# Shaping a minibinder against scallop CML15

The target is the calcium-binding protein CML15 from the scallop family, Pectinidae, or possibly one domain of it.

Target sequence: MGHSESKNDTYAYHPAKTEDNVYLRSEFRAMDTDADGTLNRKEITRLLMFLGYDGDYDRVEVLFRAINNNRSEHVTMDEYIAVLEHNPDLMKRTSRMRVIFGTFDDNKNGFADKSVIGMRLKQMGYEVNEAMKKKFDDLDENKDGQISYVKFLRNHLEIKGFLS

Starting binder, 84 residues in three helices: NRYELIIFFFAVAAKEILERELKKNGISEAEIARYLEELMRAARRFLDRVADDDDDDDLDELYDELFEYAVDVVRDVIRRIRRQ

The two are predicted to dock like this:
């Protein structure tokens, strides 16, 4: 009945410690489709919900109000990073997509090789057809054989209807 | 199917984590293969269901079921080893 009373076992305690906060920056960028460098607090809440946060959103509101002394409804990338870095429970409970993408990102640099993803799908017995190849090619925006964490996140955010 | 790619990411990630953790704990390749086969069957059942049904909630359920299964297996194995 229901899920285990503890989802914070071995898998939740090791969010990838990325170089220069690459994963956190990618999450912010994925939501910031206008590239204006800020997200309002509603967009922050939506991003955290997408990332799987199941904790206390009243506390989240307090943390983000405090980071800029409640001077703005807009949160910068650096403020997003600071809040997550200084609040381990929030960092852990938003790690879902970092864990998933991290299994494909061997160098922890925010990019996954398209060929590695394809190989692992084949090992699972999934035949990569032409439609799937096209989807991988569309995600490989720079045509260098890599898929960025930003693009991976945006693809899923679009599916969930979180990007208008 | 719009969800097919993300389902594959979920399934592969759960498989990689389960395999890694069982190897760390000295579980035989044969026993690991049996756990992975069960995980793969679960992923394929959900993939087939989503293809027929197009229900957004199925993706979150698939994630939880695959990763909860992996966590439960690892926890049970560790408990078994510590009792030895």
């Amino acid at each position: 009945m229901g899920h285990s009373e503890s989802k914070n076992d071995t898998y939740a305690y090791h969010p990838a410690k990325t170089e220069d906060n690459v994963y956190l920056r990618s999450e912010f960028r994925a939501m910031d489709t206008d590239a204006d460098g800020t997200l309002n607090r509603k967009e922050i809440t939506r991003l955290l919900m997408f990332l799987g946060y199941d904790g206390d959103y009243d506390r989240v509101e307090v943390l983000f109000r405090a980071i800029n002394n409640n001077r703005s409804e807009h949160v910068t990338m650096d403020e997003y990073i600071a809040v997550l870095e200084h609040n381990p429970d929030l960092m852990k409970r938003t790690s879902r997509m970092r864990v998933i993408f991290g299994t494909f990102d061997d160098n922890k640099n925010g990019f996954a090789d398209k060929s590695v993803i394809g190989m692992r799908l084949k090992q699972m017995g999934y035949e990569v057809n032409e439609a799937m190849k096209k989807k991988f090619d569309d995600l490989d925006e720079n045509k260098d054989g890599q898929i960025s964490y930003v693009k991976f996140l945006r693809n899923h955010l679009e599916i969930k209807g979180f990007l208008s | 199917n719009r969800y097919e790619l993300i389902i594959f990411f979920f399934a592969v990630a759960a498989k990689e984590i389960l395999e890694r953790e069982l190897k760390k704990n000295g579980i035989s390749e044969a026993e690991i293969a049996r756990y992975l086969e069960e995980l793969m069957r679960a992923a394929r059942r959900f993939l087939d269901r989503v293809a027929d049904d197009d229900d957004d909630d199925d993706l979150d359920e698939l994630y939880d079921e695959l990763f909860e299964y992996a966590v439960d297996v690892v926890r049970d194995v560790i408990r078994r080893i510590r009792r030895q």

The site is largely helical, with nonpolar target residues such as I100, F104, M132 and F136 alongside the basic R96, R120 and K160. All structures and outcomes here are computed, not measured. Each step mutates the baseline, the best binder so far, and is compared with it.

## Step 1

What does Y3F+D56V+Y63I+R75A do?

Result: It is predicted to destabilize the complex. Binder F3 keeps target I159, V56 settles against target I159 and K160, and position 75 stays out of contact. But I63, in helix 3, loses target I100 and only grazes R96, while binder D60 loses its salt bridge to R96. Isoleucine may lack tyrosine's reach.

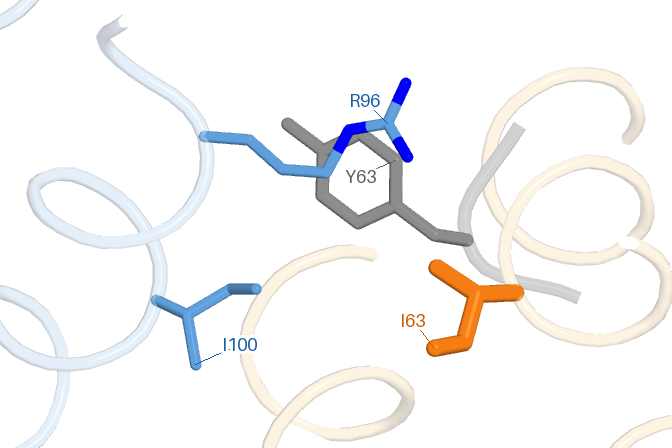
Y63I near target R96 and I100, with the old side chain gray, the new one orange and target residues blue. The close-ups each come from a single predicted structure, whose polar contacts are dashed; the text follows the consensus of the predictions, so the two can differ.

## Step 2

How does Y3F+R20Q+E68D+A70L fare?

Result: The prediction is strong destabilization, with no reliable pose. Binder F3 held target I159 in step 1, and the other three positions had little or no target contact, so the contacts leave this unexplained.

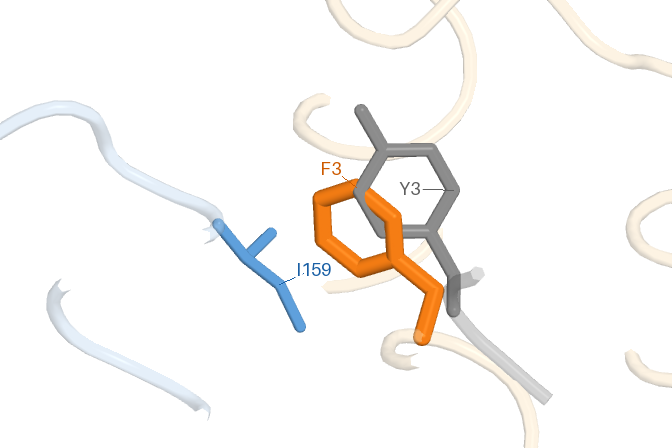
Y3F beside target I159.

## Step 3

What follows from F8S+F9P+E68D+D72E?

Result: The complex is predicted to be greatly destabilized, and its pose is uncertain. In helix 1, binder F8 had covered target L121, Y126 and M132, and F9 target F104, I117 and F152. Losing both rings probably empties this hydrophobic surface, and proline can also kink the helix.

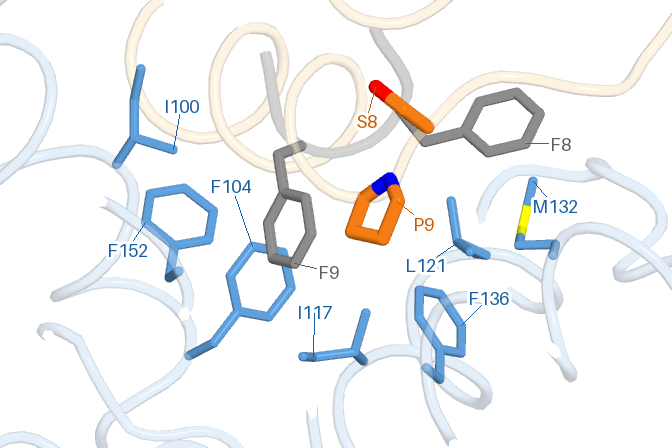
F9P and F8S among target F104, I117, L121 and F152.

## Step 4

And F9S+I17A+E21Y+V71T?

Result: These are predicted to destabilize the complex severely, leaving no dependable pose. Small, polar serine is an unlikely substitute for the ring of binder F9. The other three positions all lay against target Y11, so the cause may be shared.

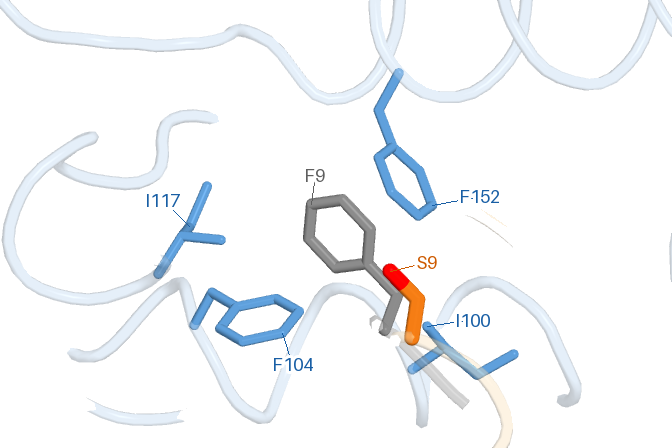
F9S facing target F104, I117 and F152.

## Step 5

Where does R2V+L5M+F9N+Y63L lead?

Result: A large destabilization is predicted, without a clear pose. Methionine keeps binder position 5 nonpolar, but asparagine brings a polar amide to the hydrophobic home of F9, and binder Y63 loses its ring too. Either could be costly.

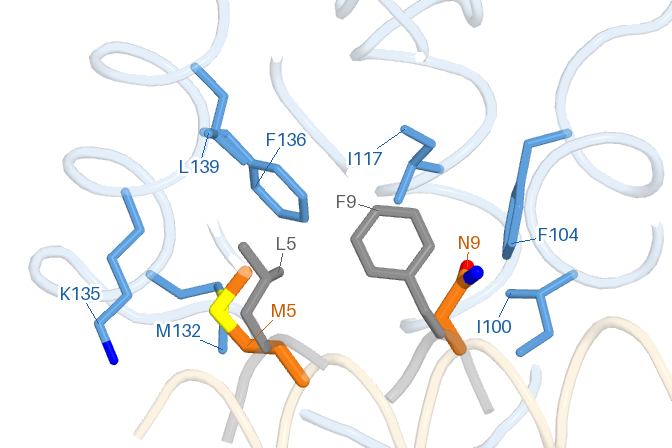
F9N and L5M overlaid on the baseline's pose, near target F104, I117, M132 and F136.

## Step 6

What happens with Y3F+L5W+F8K+D56V?

Result: The set is predicted to stabilize the complex strongly, and becomes the baseline. Binder L5 reached target M132 and F136; in a shifted pose, the broad indole of W5 adds K135, L139, F152 and H156. Binder K8 gives up target L121 but keeps Y126 and M132, plausibly through its hydrocarbon stem. F3 and V56 repeat their step 1 contacts. Tryptophan is the likeliest contributor, though it is not tested alone.

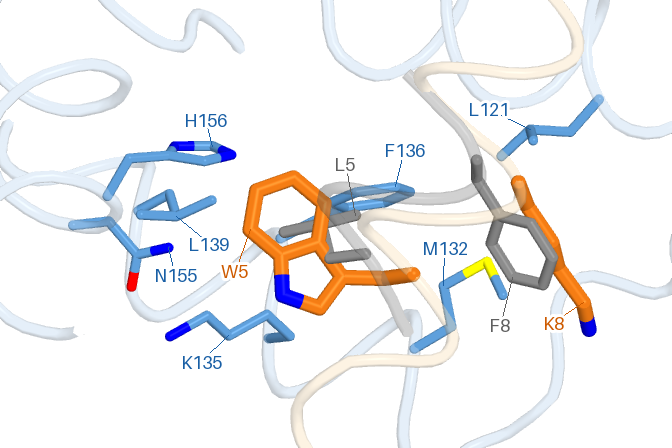
L5W and F8K with target L121, M132, F136 and L139.

## Step 7

How about E4S+W5H+V56W+F67W?

Result: Prediction has the complex heavily destabilized, with no settled pose. Histidine is smaller and more polar than binder W5 and probably covers less of its patch. Tryptophans may also crowd the places where binder V56 met target I159 and K160, and F67 met target R96, V99 and I100.

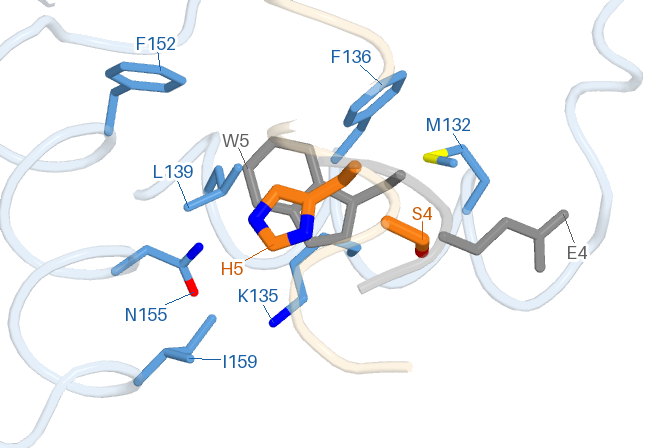
W5H and E4S near target M132, F136 and F152.

## Step 8

What is the effect of E16Y+I17E+Y63I?

Result: It is predicted to destabilize the complex greatly. Binder Y16 gains target R120 and a hydrogen bond to Q123, but E17 loses target Y13 and places a charge beside nonpolar V99. As in step 1, I63 loses target I100 and binder D60 its salt bridge to R96. These losses appear to outweigh the gains.

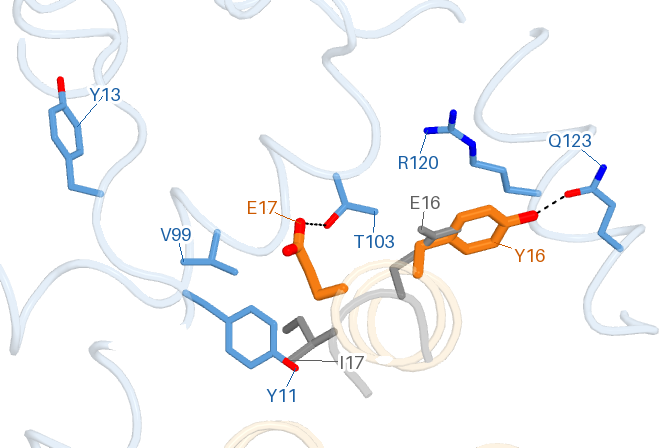
I17E and E16Y with target Y13, V99, R120 and Q123.

## Step 9

What comes of I6A+A14I+K15R?

Result: Strong stabilization is predicted, and all three enter the baseline. Yet these helix 1 residues make little contact: A6 withdraws from target H156, R15 leaves target M124, and I14 only brushes M124.

The pose shifts, bringing binder K8 onto target L121 and V12 onto target I117. Binder F9 trades target I100 for L139, while W5 releases target L139 and F152. The benefit may come from reseating the helix, with no single mutation creditable.

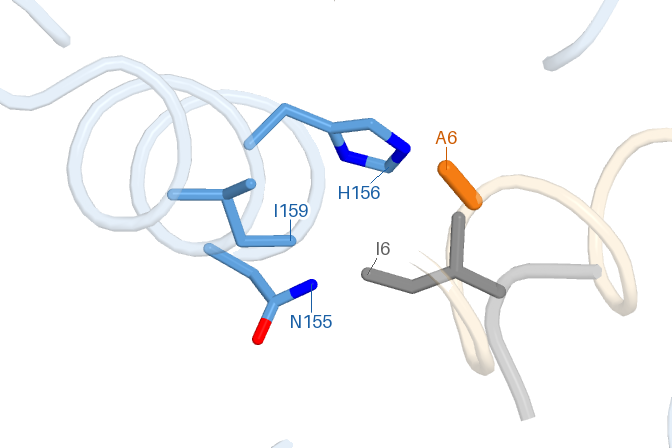
I6A near target N155, H156 and I159.

## Step 10

How does the complex respond to K8L+I14F+R44F+Y63D?

Result: It is predicted to be sharply destabilized, and no trustworthy pose emerges. In helix 2, binder R44 had hydrogen-bonded to the backbone of target M124 and G125, which phenylalanine's ring cannot do. Binder Y63 now lies against target R96, M97, I100 and H156, hydrogen-bonding to the last, and aspartate is probably too short and polar to replace it.

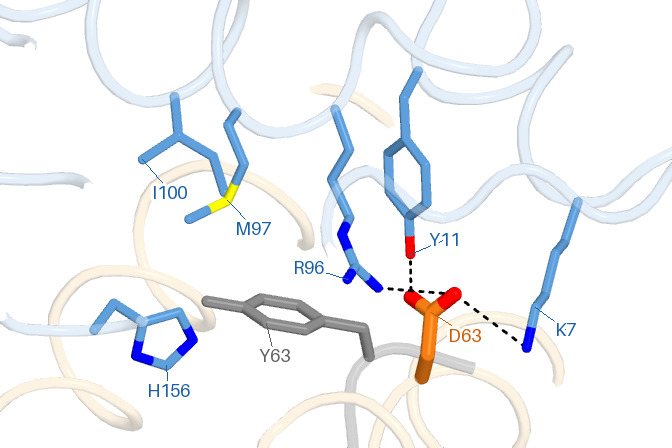
Y63D among target R96, M97, I100 and H156.

## Step 11

What about R2W+I7F+L47Y+Y63L?

Result: These are predicted to destabilize the complex substantially, with the pose unresolved. Leucine lacks both the ring and the hydroxyl of binder Y63. The three new aromatics occupy positions that only skimmed the target, and may not fit there.

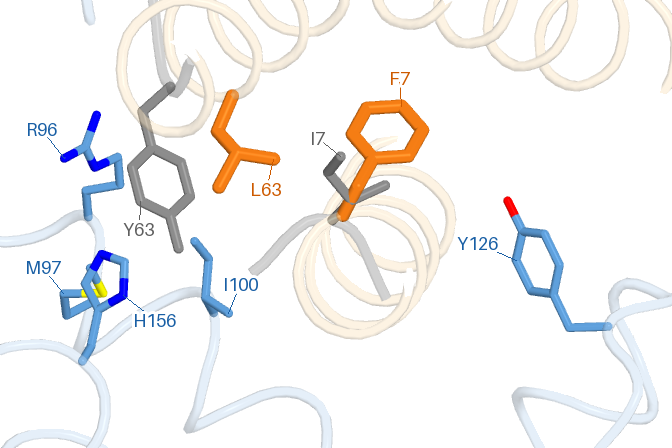
Y63L and I7F with target I100, Y126 and H156.

## Step 12

What does V12Y+A13F+D64E bring?

Result: It brings a large predicted destabilization and no convincing pose. Binder V12 nestled against target F104, I117, R120 and L121, and binder A13 against target I100 and T103. Rings in such close quarters probably hold helix 1 off the surface.

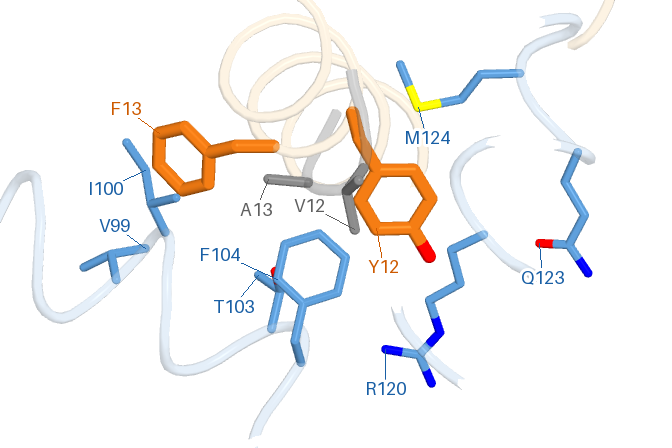
V12Y and A13F facing target I100, T103, F104 and R120.

## Step 13

How does L47F+D48T+Y63E compare?

Result: The complex is predicted to be much less stable. Binder F47 and T48 lose faint contacts around target Y126. Binder E63 keeps the hydrogen bond to target H156 and adds a salt bridge to K160, but abandons R96, M97 and I100. The pose shifts, undoing step 9's gains at target L121, L139 and I117. Charge pairing seems a poor exchange for the ring's packing.

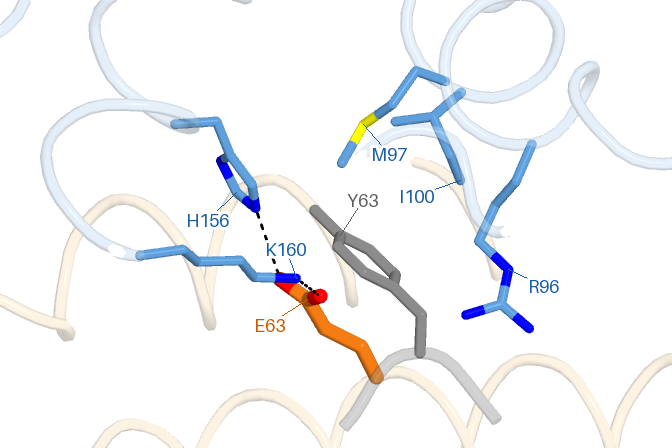
Y63E with target I100, H156 and K160.

## Step 14

And if the mutations are F10Y+A11I+Y63E?

Result: They are predicted to destabilize the complex. Binder Y10 retains target I100, while binder I11 only grazes target Y126, where alanine sat closely. E63 makes the same exchange as in step 13, and the same three gains vanish, pointing to this shared mutation as a likely cause.

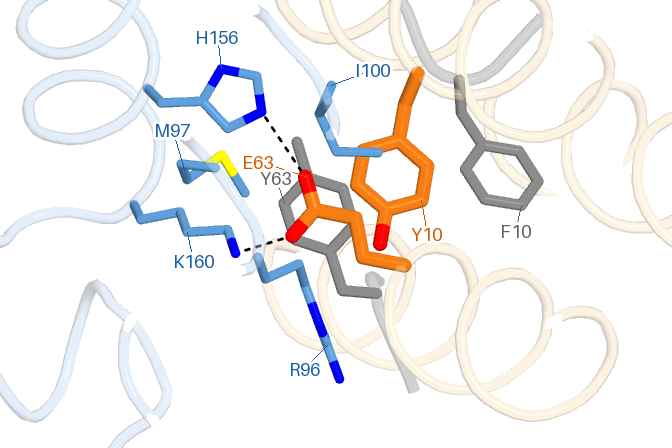
Y63E and F10Y near target I100, H156 and K160.

## Step 15

What changes with R2H+F9Y+A13G+D60L?

Result: Major destabilization is predicted, with no well-defined pose. Tyrosine would push a hydroxyl into the largely nonpolar surroundings of binder F9, and glycine may loosen helix 1. Leucine cannot form binder D60's salt bridges to target R96 and K160.

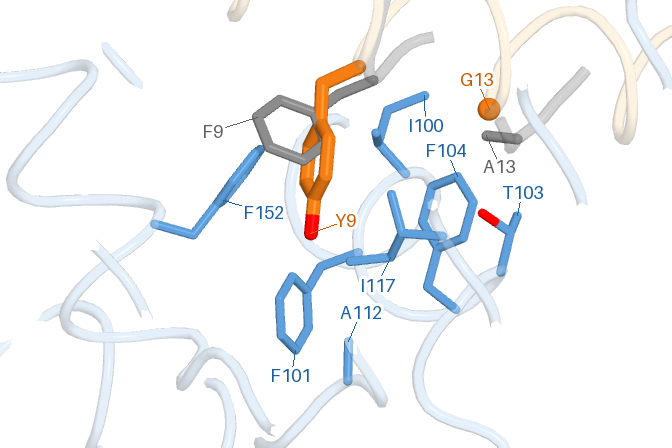
F9Y and A13G among target I100, T103, F104 and F152.

## Step 16

What does W5D+F10V+A13D+L59S produce?

Result: It is predicted to destabilize the complex profoundly, and the pose is indeterminate. Aspartates put charge where binder W5 met target L121, M132 and F136, and binder A13 met target I100. The smaller V10 and S59 probably also reduce packing, on target I100 and on H156 and K160 respectively.

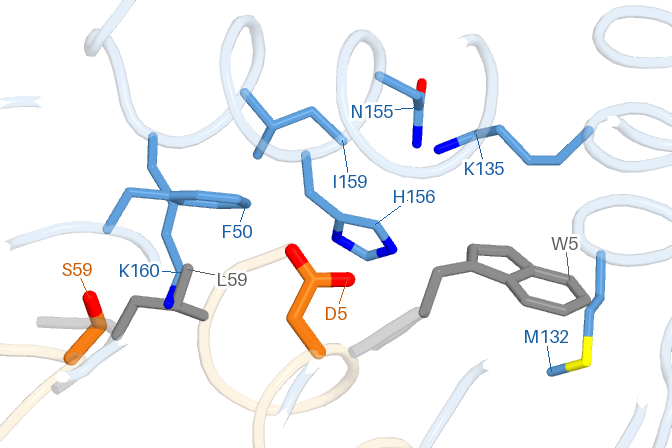
W5D and L59S near target M132, K135, H156 and K160.

## What the target wants

The best design carries Y3F+L5W+I6A+F8K+A14I+K15R+D56V, from steps 6 and 9. It is predicted to form a far more stable complex than the starting binder, with a confidently modelled interface.

Final sequence: NRFEWAIKFFAVAIREILERELKKNGISEAEIARYLEELMRAARRFLDRVADDDDVDDLDELYDELFEYAVDVVRDVIRRIRRQ

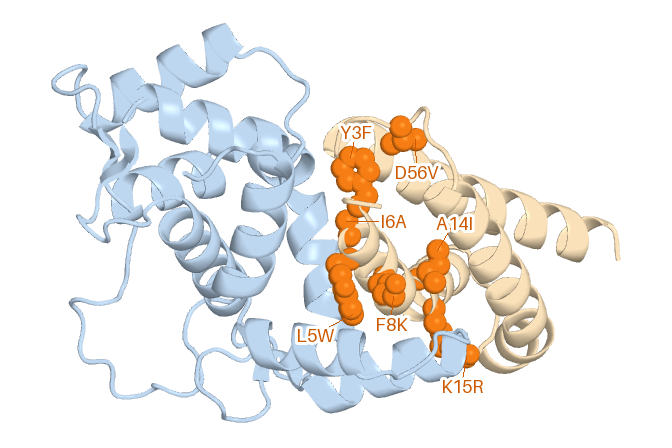
The final complex, with the target pale blue, the binder pale orange and side chains that differ from the start as orange spheres.

Because mutations come in groups, preferences at single positions are inferences. The predictions favor a nonpolar face on binder helix 1: tryptophan at 5 against target M132 and F136, phenylalanine at 9 against target F104, I117 and F152, and compact residues at 12 and 13. Lysine suits binder position 8, and alanine position 6.

Elsewhere on the binder, they favor R44 bonding to the target backbone, D60 pairing with target R96 and K160, and the rings of Y63 and F67 covering target I100. They disfavor polar or smaller residues at 5 and 9, bulk at 12 and 13, and every tested replacement of Y63, even one that adds a salt bridge.